The starting design was a 93-residue helical minibinder, modelled against a RidA family protein from a SAR202 cluster bacterium.

Target sequence: MGSLLARHERQSRKTGLRCRPGGCGLRRKLGGKGDAAAQTRQALQNIGLVLVGAGADFSNVVEFTTYVVGRSSIQGNIDSRGDVYPHMYPDGDFPPSTLLVVAGLVSEDYLVEIKAMAALP

Starting binder sequence: GLSEKIEELLRVAKEGKASESVIEAIEEMLKDPISAAVSIAELASIIAEEGDDEKLRKALDEVTEELLKKHPELREILERAVALAEMFAKAAQ

Structure prediction before any mutation:
Amino acid sequence: MGSLLARHERQSRKTGLRCRPGGCGLRRKLGGKGDAAAQTRQALQNIGLVLVGAGADFSNVVEFTTYVVGRSSIQGNIDSRGDVYPHMYPDGDFPPSTLLVVAGLVSEDYLVEIKAMAALP
Amino acid sequence: GLSEKIEELLRVAKEGKASESVIEAIEEMLKDPISAAVSIAELASIIAEEGDDEKLRKALDEVTEELLKKHPELREILERAVALAEMFAKAAQ
Repeated sequence: MGSLLARHERQSRKTGLRCRPGGCGLRRKLGGKGDAAAQTRQALQNIGLVLVGAGADFSNVVEFTTYVVGRSSIQGNIDSRGDVYPHMYPDGDFPPSTLLVVAGLVSEDYLVEIKAMAALP
Repeated sequence: GLSEKIEELLRVAKEGKASESVIEAIEEMLKDPISAAVSIAELASIIAEEGDDEKLRKALDEVTEELLKKHPELREILERAVALAEMFAKAAQ
């Protein structure tokens, strides 16, 4: 039975929810308009920063849920994960991940949202 | 003190017309020392991406020095946050 602190972490695109200890909401500008790969990297970095602040890391994540806008965003998400996962999970022990294609997110510029559930130490 | 350094960083950012993301990261630093450590790493990453603003970077360095002076126990959190940001910057090459 782990804490769900990382449930408050939401990836952002250009503007989004920001997560702090005790809250959630992350706004980042990474130059990722129209770029699902860039938005994926930003979302995962945002999750990682929340984990660090909670005294945890990516090994504490028990599952990811990824929402992408349109099938055209799937490849960018896959490519970005291929770039960062070896660093996030050097032993290859990454948690299950579900990807869902949705019609839209809170803004038309947002192509990716990632939710993580973590078990805190 | 630390609050004074953070307020100066905020002033420098506003004078330079820094993005909303930069302003929010700085405002997060004022909430508590752990938030400051994480936000320092986040801001360093944003500054590197948006083009290096020397005044802003120098002001951030002063906040970082003051944070670690007052809260030496946060060095590990800060180092881990910086390493995380560097990891993602490298992967984005």

The binder's fifth helix lay across a largely helical face of the target. Its Phe88 sat among the target's Arg41, Leu44, Gln45, Phe58, Val84 and Met88. Along the same helix, Leu84 rested on the target's Gly48 and Leu49, Met87 on His87 and Ala92 on Arg41, while Arg80 reached Val52 and Ala56.

From the binder's third helix, Ile34 covered the target's Gly53, and Val38 and Glu42 met Leu49. Glu42 and the second helix's Ser21 also held a target loop at Arg28 and Lys29.

All structures and binding effects described here were computed, not measured. Each step edited the working design, meaning the best design up to that point, and was judged against it.

## Step 1: Glu28→Arg and Ala81→Ile

As far as binding the target went, Glu28→Arg with Ala81→Ile was predicted to be strongly detrimental. In the binder's second helix, Glu28 had made no lasting contact, and arginine only grazed the target's Leu26.

In the fifth helix, Ala81 had lightly touched the target's Leu49 and Val52. Isoleucine pressed on Leu49, and the binder's Val38 lost its hold there, although its Met87 gained the target's Met88. Crowding around Leu49 was a possible cause, but the edits were not separated. Both were dropped.

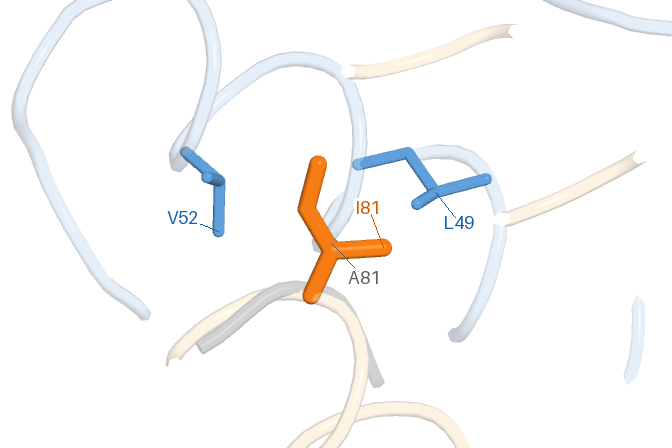
Ala81→Ile beside the target's Leu49 and Val52, with the old side chain gray, the new one orange and target residues blue. Dashes in these pictures mark polar contacts in a single prediction; the discussion ignores those that don't recur across predictions.

## Step 2: Glu28→Thr

With Glu28→Thr, the binder was expected to bind about as tightly as before. Neither side chain made steady contact with the target, so the negative charge here seemed to contribute little. Glu28 stayed.

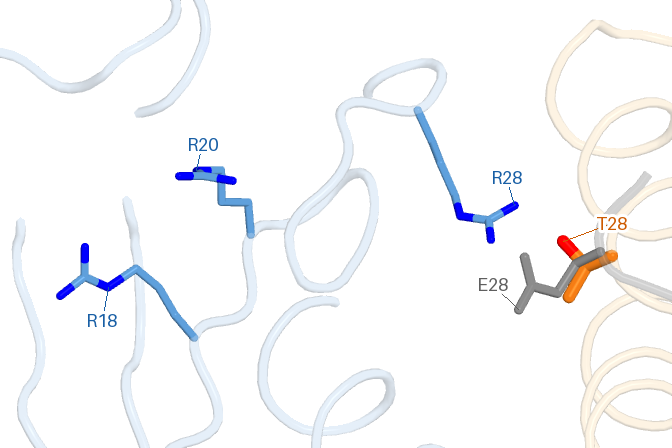
Glu28→Thr with the target's Arg18, Arg20 and Arg28.

## Step 3: Arg80→Val

After Arg80→Val, the modelled interface was much less stable. Arginine had leaned on the target's Val52 and hydrogen-bonded to the backbone of Ala56. Valine kept the first contact but not the second, and the binder shifted.

Valine branches close to the backbone and may have fitted this spot awkwardly. This step alone could not show whether the lost bond mattered. The edit was discarded.

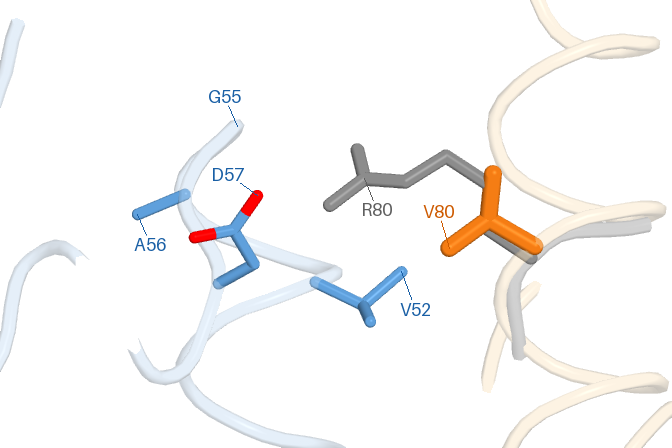
Arg80→Val with the target's Val52, Gly55, Ala56 and Asp57.

## Step 4: Lys31→Gln and Phe88→Trp

The binder bearing Lys31→Gln and Phe88→Trp was predicted to engage the target less tightly than the working design did. Position 31, in the second helix, had no stable contact either way.

Tryptophan kept all of phenylalanine's partners and added a hydrogen bond to the backbone of the target's Arg41. The binder's Ile46 and Ala91 also reached the target's Arg28 and His87, respectively. These gains did not explain the decline. The larger ring may have strained the fit, though it was never tested alone. Neither edit was kept.

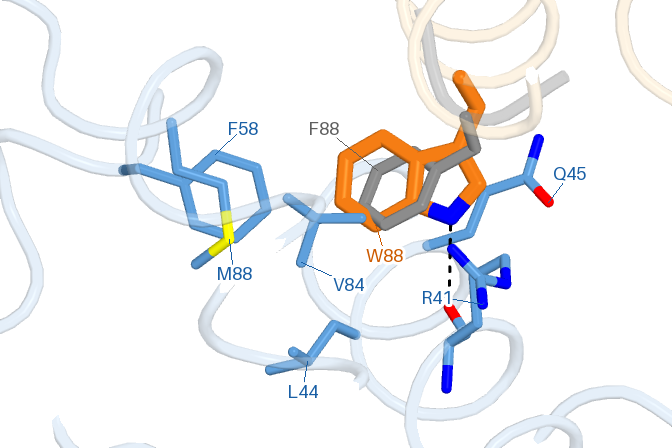
Phe88→Trp among the target's Arg41, Leu44, Gln45, Phe58, Val84 and Met88.

## Step 5: Glu49→Lys

For predicted binding, Glu49→Lys was neutral. This third-helix position stayed clear of the target with either charge. The binder's Glu42 picked up a salt bridge to the target's Arg27, without evident benefit, and the working design stood.

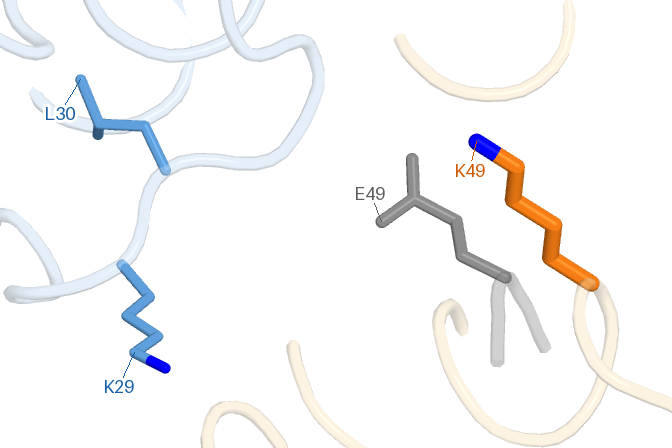
Glu49→Lys with the target's Lys29 and Leu30.

## Step 6: Glu42→Trp and Phe88→Asn

With Glu42→Trp and Phe88→Asn, the binder was expected to bind far less tightly. No reliable bound arrangement emerged, so the new contacts could not be read.

Glu42 had formed a salt bridge with the target's Arg28, which tryptophan cannot do. Small, polar asparagine was also an unlikely substitute for a ring nestled against the target's Leu44, Phe58 and Val84. Either change could have been responsible, and both were dropped.

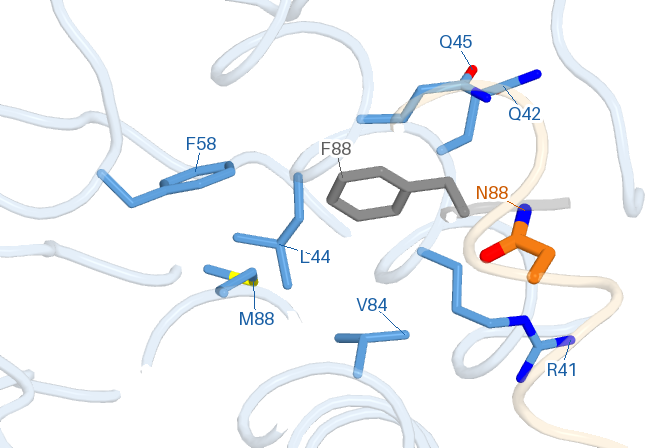
Phe88→Asn with the target's Arg41, Gln42, Leu44, Gln45, Phe58, Val84 and Met88.

## Step 7: Ile77→Val

The computed interface after Ile77→Val was about as stable as before. Both side chains merely brushed the target's Val52 from the fifth helix, so removing a methyl group probably gave up little. Ile77 was retained.

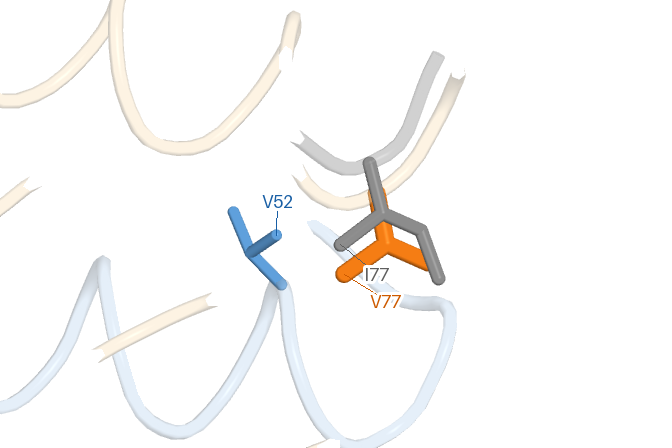
Ile77→Val beside the target's Val52.

## Step 8: Ala85→Val

Bearing Ala85→Val, the binder was predicted to engage the target more tightly than the working design did. Alanine, in the fifth helix, had just reached the target's Gln45. Valine lightly touched both Gln45 and Leu49, and the binder settled into a different position.

A little more nonpolar bulk may have filled spare room beside Leu49, although such light contacts explained the gain only partly. Val85 was carried forward into the working design.

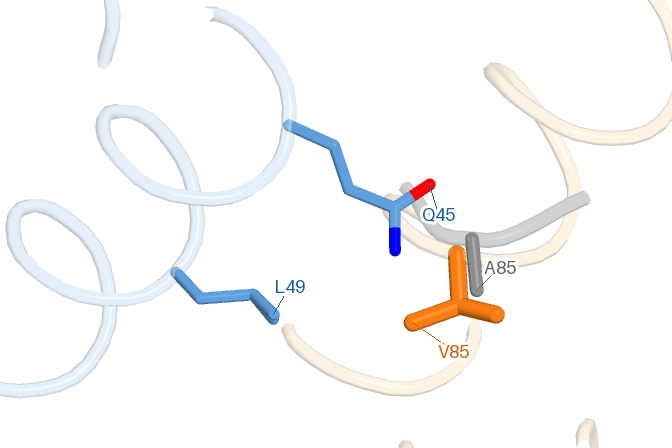
Ala85→Val beside the target's Gln45 and Leu49.

## Step 9: Glu20→Lys and Phe88→Tyr

Together, Glu20→Lys and Phe88→Tyr were detrimental to predicted binding. In the second helix, Glu20 had skimmed the target's Arg28, whereas lysine, which shares arginine's charge, made no steady contact.

Tyrosine stayed against the target's Arg41, Leu44, Gln45 and Val84 but lost Phe58 and Met88. Its hydroxyl may have suited that nonpolar patch poorly, though this pairing could not assign blame. Both edits were set aside.

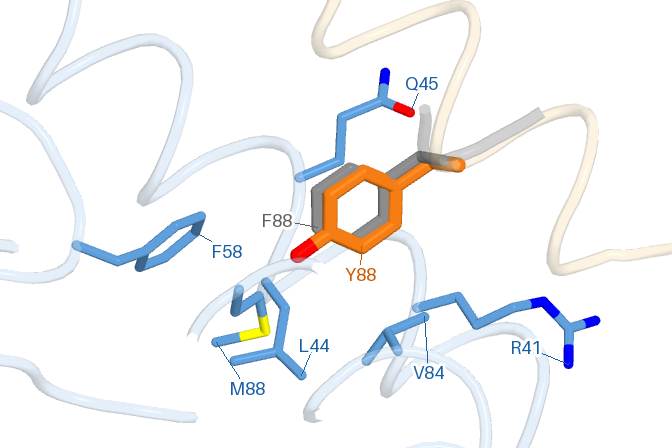
Phe88→Tyr with the target's Arg41, Leu44, Gln45, Phe58, Val84 and Met88.

## Step 10: Phe88→Met

With Phe88→Met, the binder was expected to bind about as tightly. Methionine gave up the target's Arg41 but kept Leu44, Gln45, Phe58, Val84 and Met88. The binder shifted, and its Ala91 met the target's Val84.

A flexible, nonpolar chain apparently filled the pocket adequately, suggesting that an aromatic ring was not essential. With no clear gain, Phe88 remained.

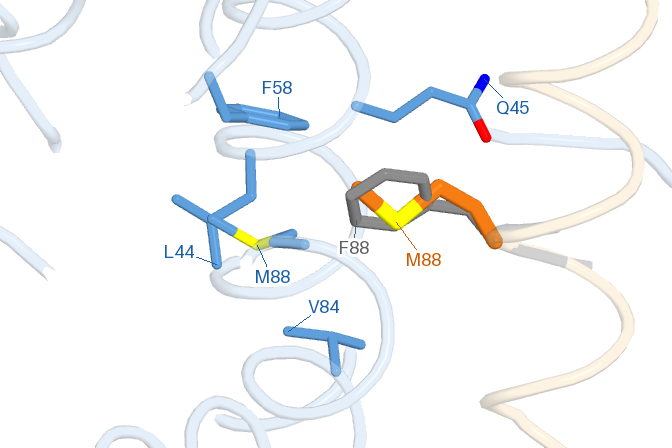
Phe88→Met among the target's Leu44, Gln45, Phe58, Val84 and Met88, with the old binder laid onto the new pose.

## Step 11: Ala81→Tyr and Phe88→Tyr

After Ala81→Tyr and Phe88→Tyr, the modelled interface was far less stable. Where Ala81 had made only glancing contact, tyrosine spread over the target's Leu49, Val52 and Gly53. Tyr88 hydrogen-bonded to the backbone of the target's Leu44 but lost Met88.

The binder moved. Its Ala91 gained the target's Val84, but Ile34 left Gly53, and Lys31 came near the like-charged Arg28 of the target. As in step 1, a larger residue at 81 coincided with a third-helix contact being lost, which suggested crowding without proving it. Neither edit was adopted.

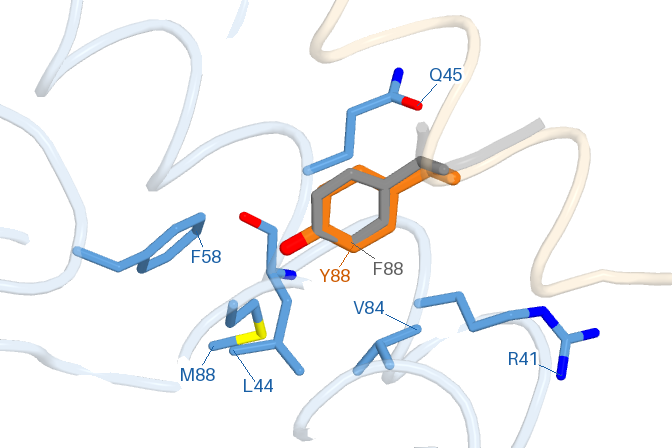
Phe88→Tyr with the target's Arg41, Leu44, Gln45, Phe58, Val84 and Met88.

## Step 12: Glu50→Leu

The binder bearing Glu50→Leu was predicted to engage the target about as tightly as the working design did. A faint contact from the third helix to the target's Lys29 disappeared, the binder shifted, and its Ala91 reached the target's Val84. The glutamate had probably been too peripheral for its charge to matter much. The working design was unchanged.

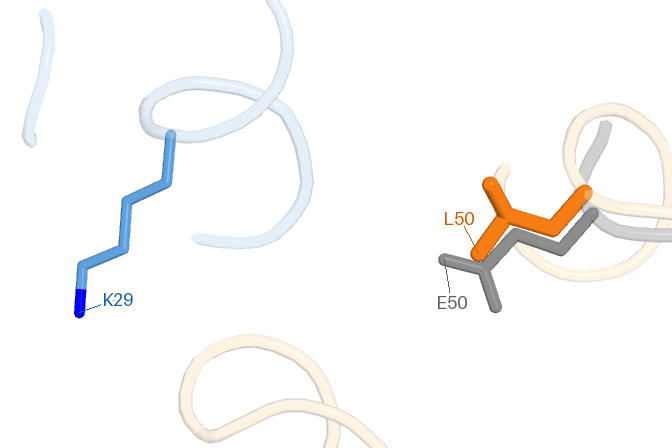
Glu50→Leu near the target's Lys29.

## Step 13: Phe88→Tyr

As far as binding went, Phe88→Tyr alone was computed to be detrimental. As in step 9, the ring kept the target's Arg41, Leu44, Gln45 and Val84 while losing Phe58 and Met88.

This isolated the cost of the added hydroxyl. Burying a polar group sacrifices its bonds to water, and this pocket seemed to offer too little room or compensation. Phe88 stayed.

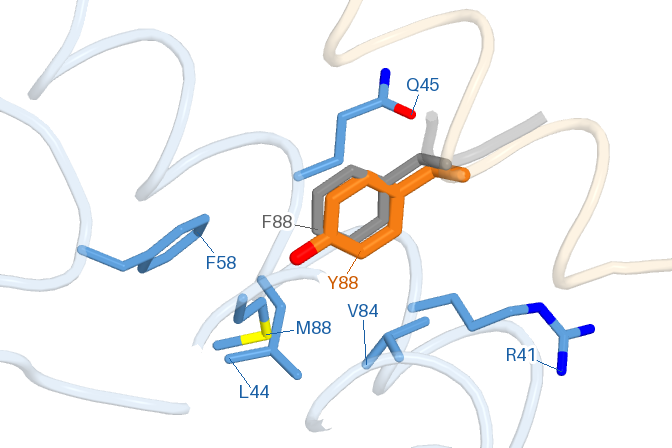
Phe88→Tyr with the target's Arg41, Leu44, Gln45, Phe58, Val84 and Met88.

## Step 14: Arg80→Ala

With Arg80→Ala, the binder was expected to bind about as tightly as before. Alanine still rested on the target's Val52, but the hydrogen bond to Ala56 was gone.

That bond therefore looked dispensable. The decline in step 3 more plausibly reflected valine's branched shape at this spot, since arginine and alanine both sit comfortably in helices, although that step predated Val85. Arg80 was kept.

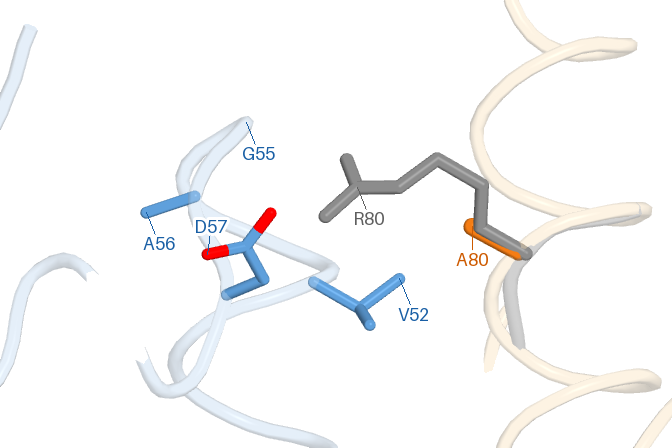
Arg80→Ala with the target's Val52, Gly55, Ala56 and Asp57.

## Step 15: Val85→His and Met87→Arg

The interface after Val85→His and Met87→Arg was predicted to be much less stable. Histidine replaced valine's light touches with a hydrogen bond to the target's Gln45 and firmer contact with Leu49. Arginine, like methionine, lay against the target's His87.

As the binder shifted, its Arg80 formed a salt bridge with the target's Asp57, and its Ala91 reached Val84 and His87. However, its Glu42 left the target's Leu49, and its Ala92 left Arg41. The bulkier, more polar pair may have unseated the helix, but their separate effects were unknown. Both were discarded.

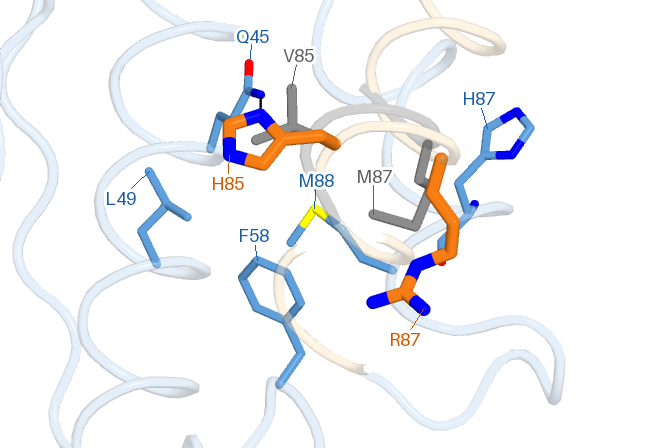
Val85→His and Met87→Arg with the target's Gln45, Leu49, Phe58, His87 and Met88.

## Step 16: Ser21→Arg and Glu86→Lys

Bearing Ser21→Arg and Glu86→Lys, the binder was predicted to engage the target more tightly than the working design did. Serine had rested on the target's Lys29. The longer arginine lay along Leu30 and hydrogen-bonded to Gln42, spanning the target's loop and helix. The binder's Ala91 also met the target's Val84.

Position 86, in the fifth helix, made no lasting contact before or after. Arg21 offered the more visible explanation, but neither edit was tested alone. Both joined the working design.

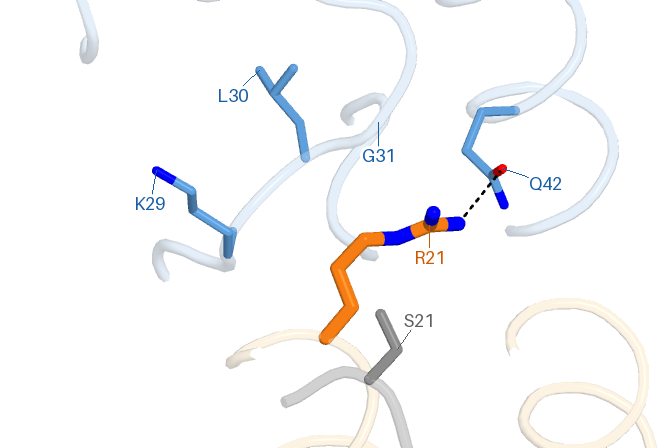
Ser21→Arg with the target's Lys29, Leu30, Gly31 and Gln42.

## Step 17: Glu24→Gln

For predicted binding, Glu24→Gln was neutral. From the second helix, both residues lay against the target's Arg28 and hydrogen-bonded to the backbone of Lys29, and glutamine also reached Arg27. Length and hydrogen bonding seemed to matter more here than charge. Glu24 remained.

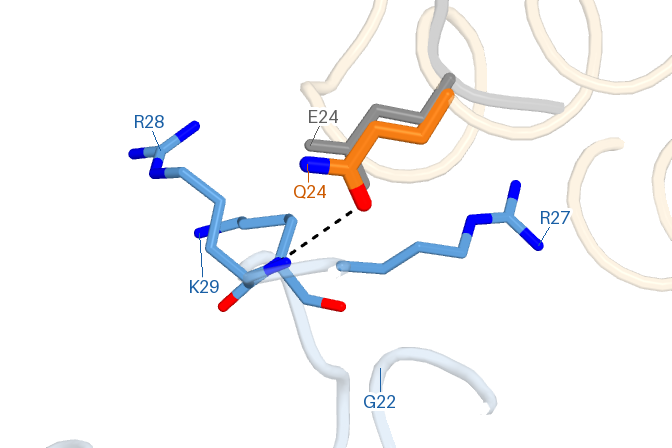
Glu24→Gln with the target's Gly22, Arg27, Arg28 and Lys29.

## What the target wanted

The best design came from step 16 and carried Ser21→Arg, Ala85→Val and Glu86→Lys. Its predicted binding was far better than that of the starting design, and its interface was modelled with confidence.

Final binder sequence: GLSEKIEELLRVAKEGKASERVIEAIEEMLKDPISAAVSIAELASIIAEEGDDEKLRKALDEVTEELLKKHPELREILERAVALVKMFAKAAQ

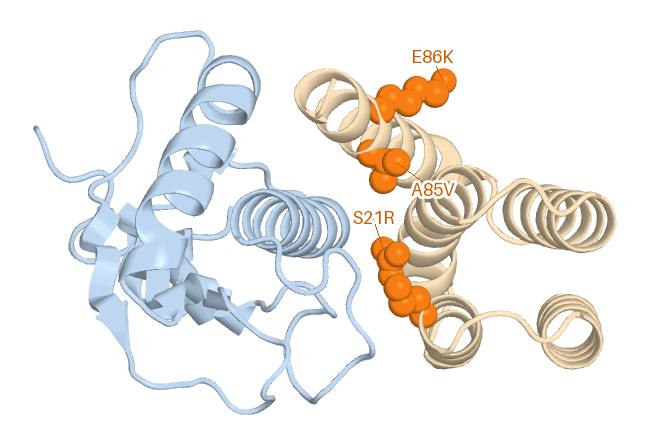
The final complex, with the target pale blue, the binder pale orange and side chains that differ from the start as orange spheres.

The predictions favored a nonpolar anchor at binder position 88, phenylalanine or methionine, against the target's Leu44, Phe58, Val84 and Met88. They also favored modest bulk at 85, where valine outdid alanine. Around these, the binder's Leu84, Val38 and Glu42 covered the target's Leu49, Ile34 covered Gly53, and Met87 met His87. Position 80 accepted arginine or alanine against the target's Val52.

At the target's loop, the models favored Arg21 reaching Leu30 and Gln42, at least when paired with Lys86. Glutamate and glutamine served equally at binder position 24.

The predictions argued against tyrosine at 88 and valine at 80. Evidence from paired edits also cautioned against large residues at 81, tryptophan or asparagine at 88, tryptophan at 42, and His85 with Arg87. Peripheral charge changes alone did little, and added hydrogen bonds did not reliably help. The models seemed to favor side chains that fitted the available space without displacing their neighbors.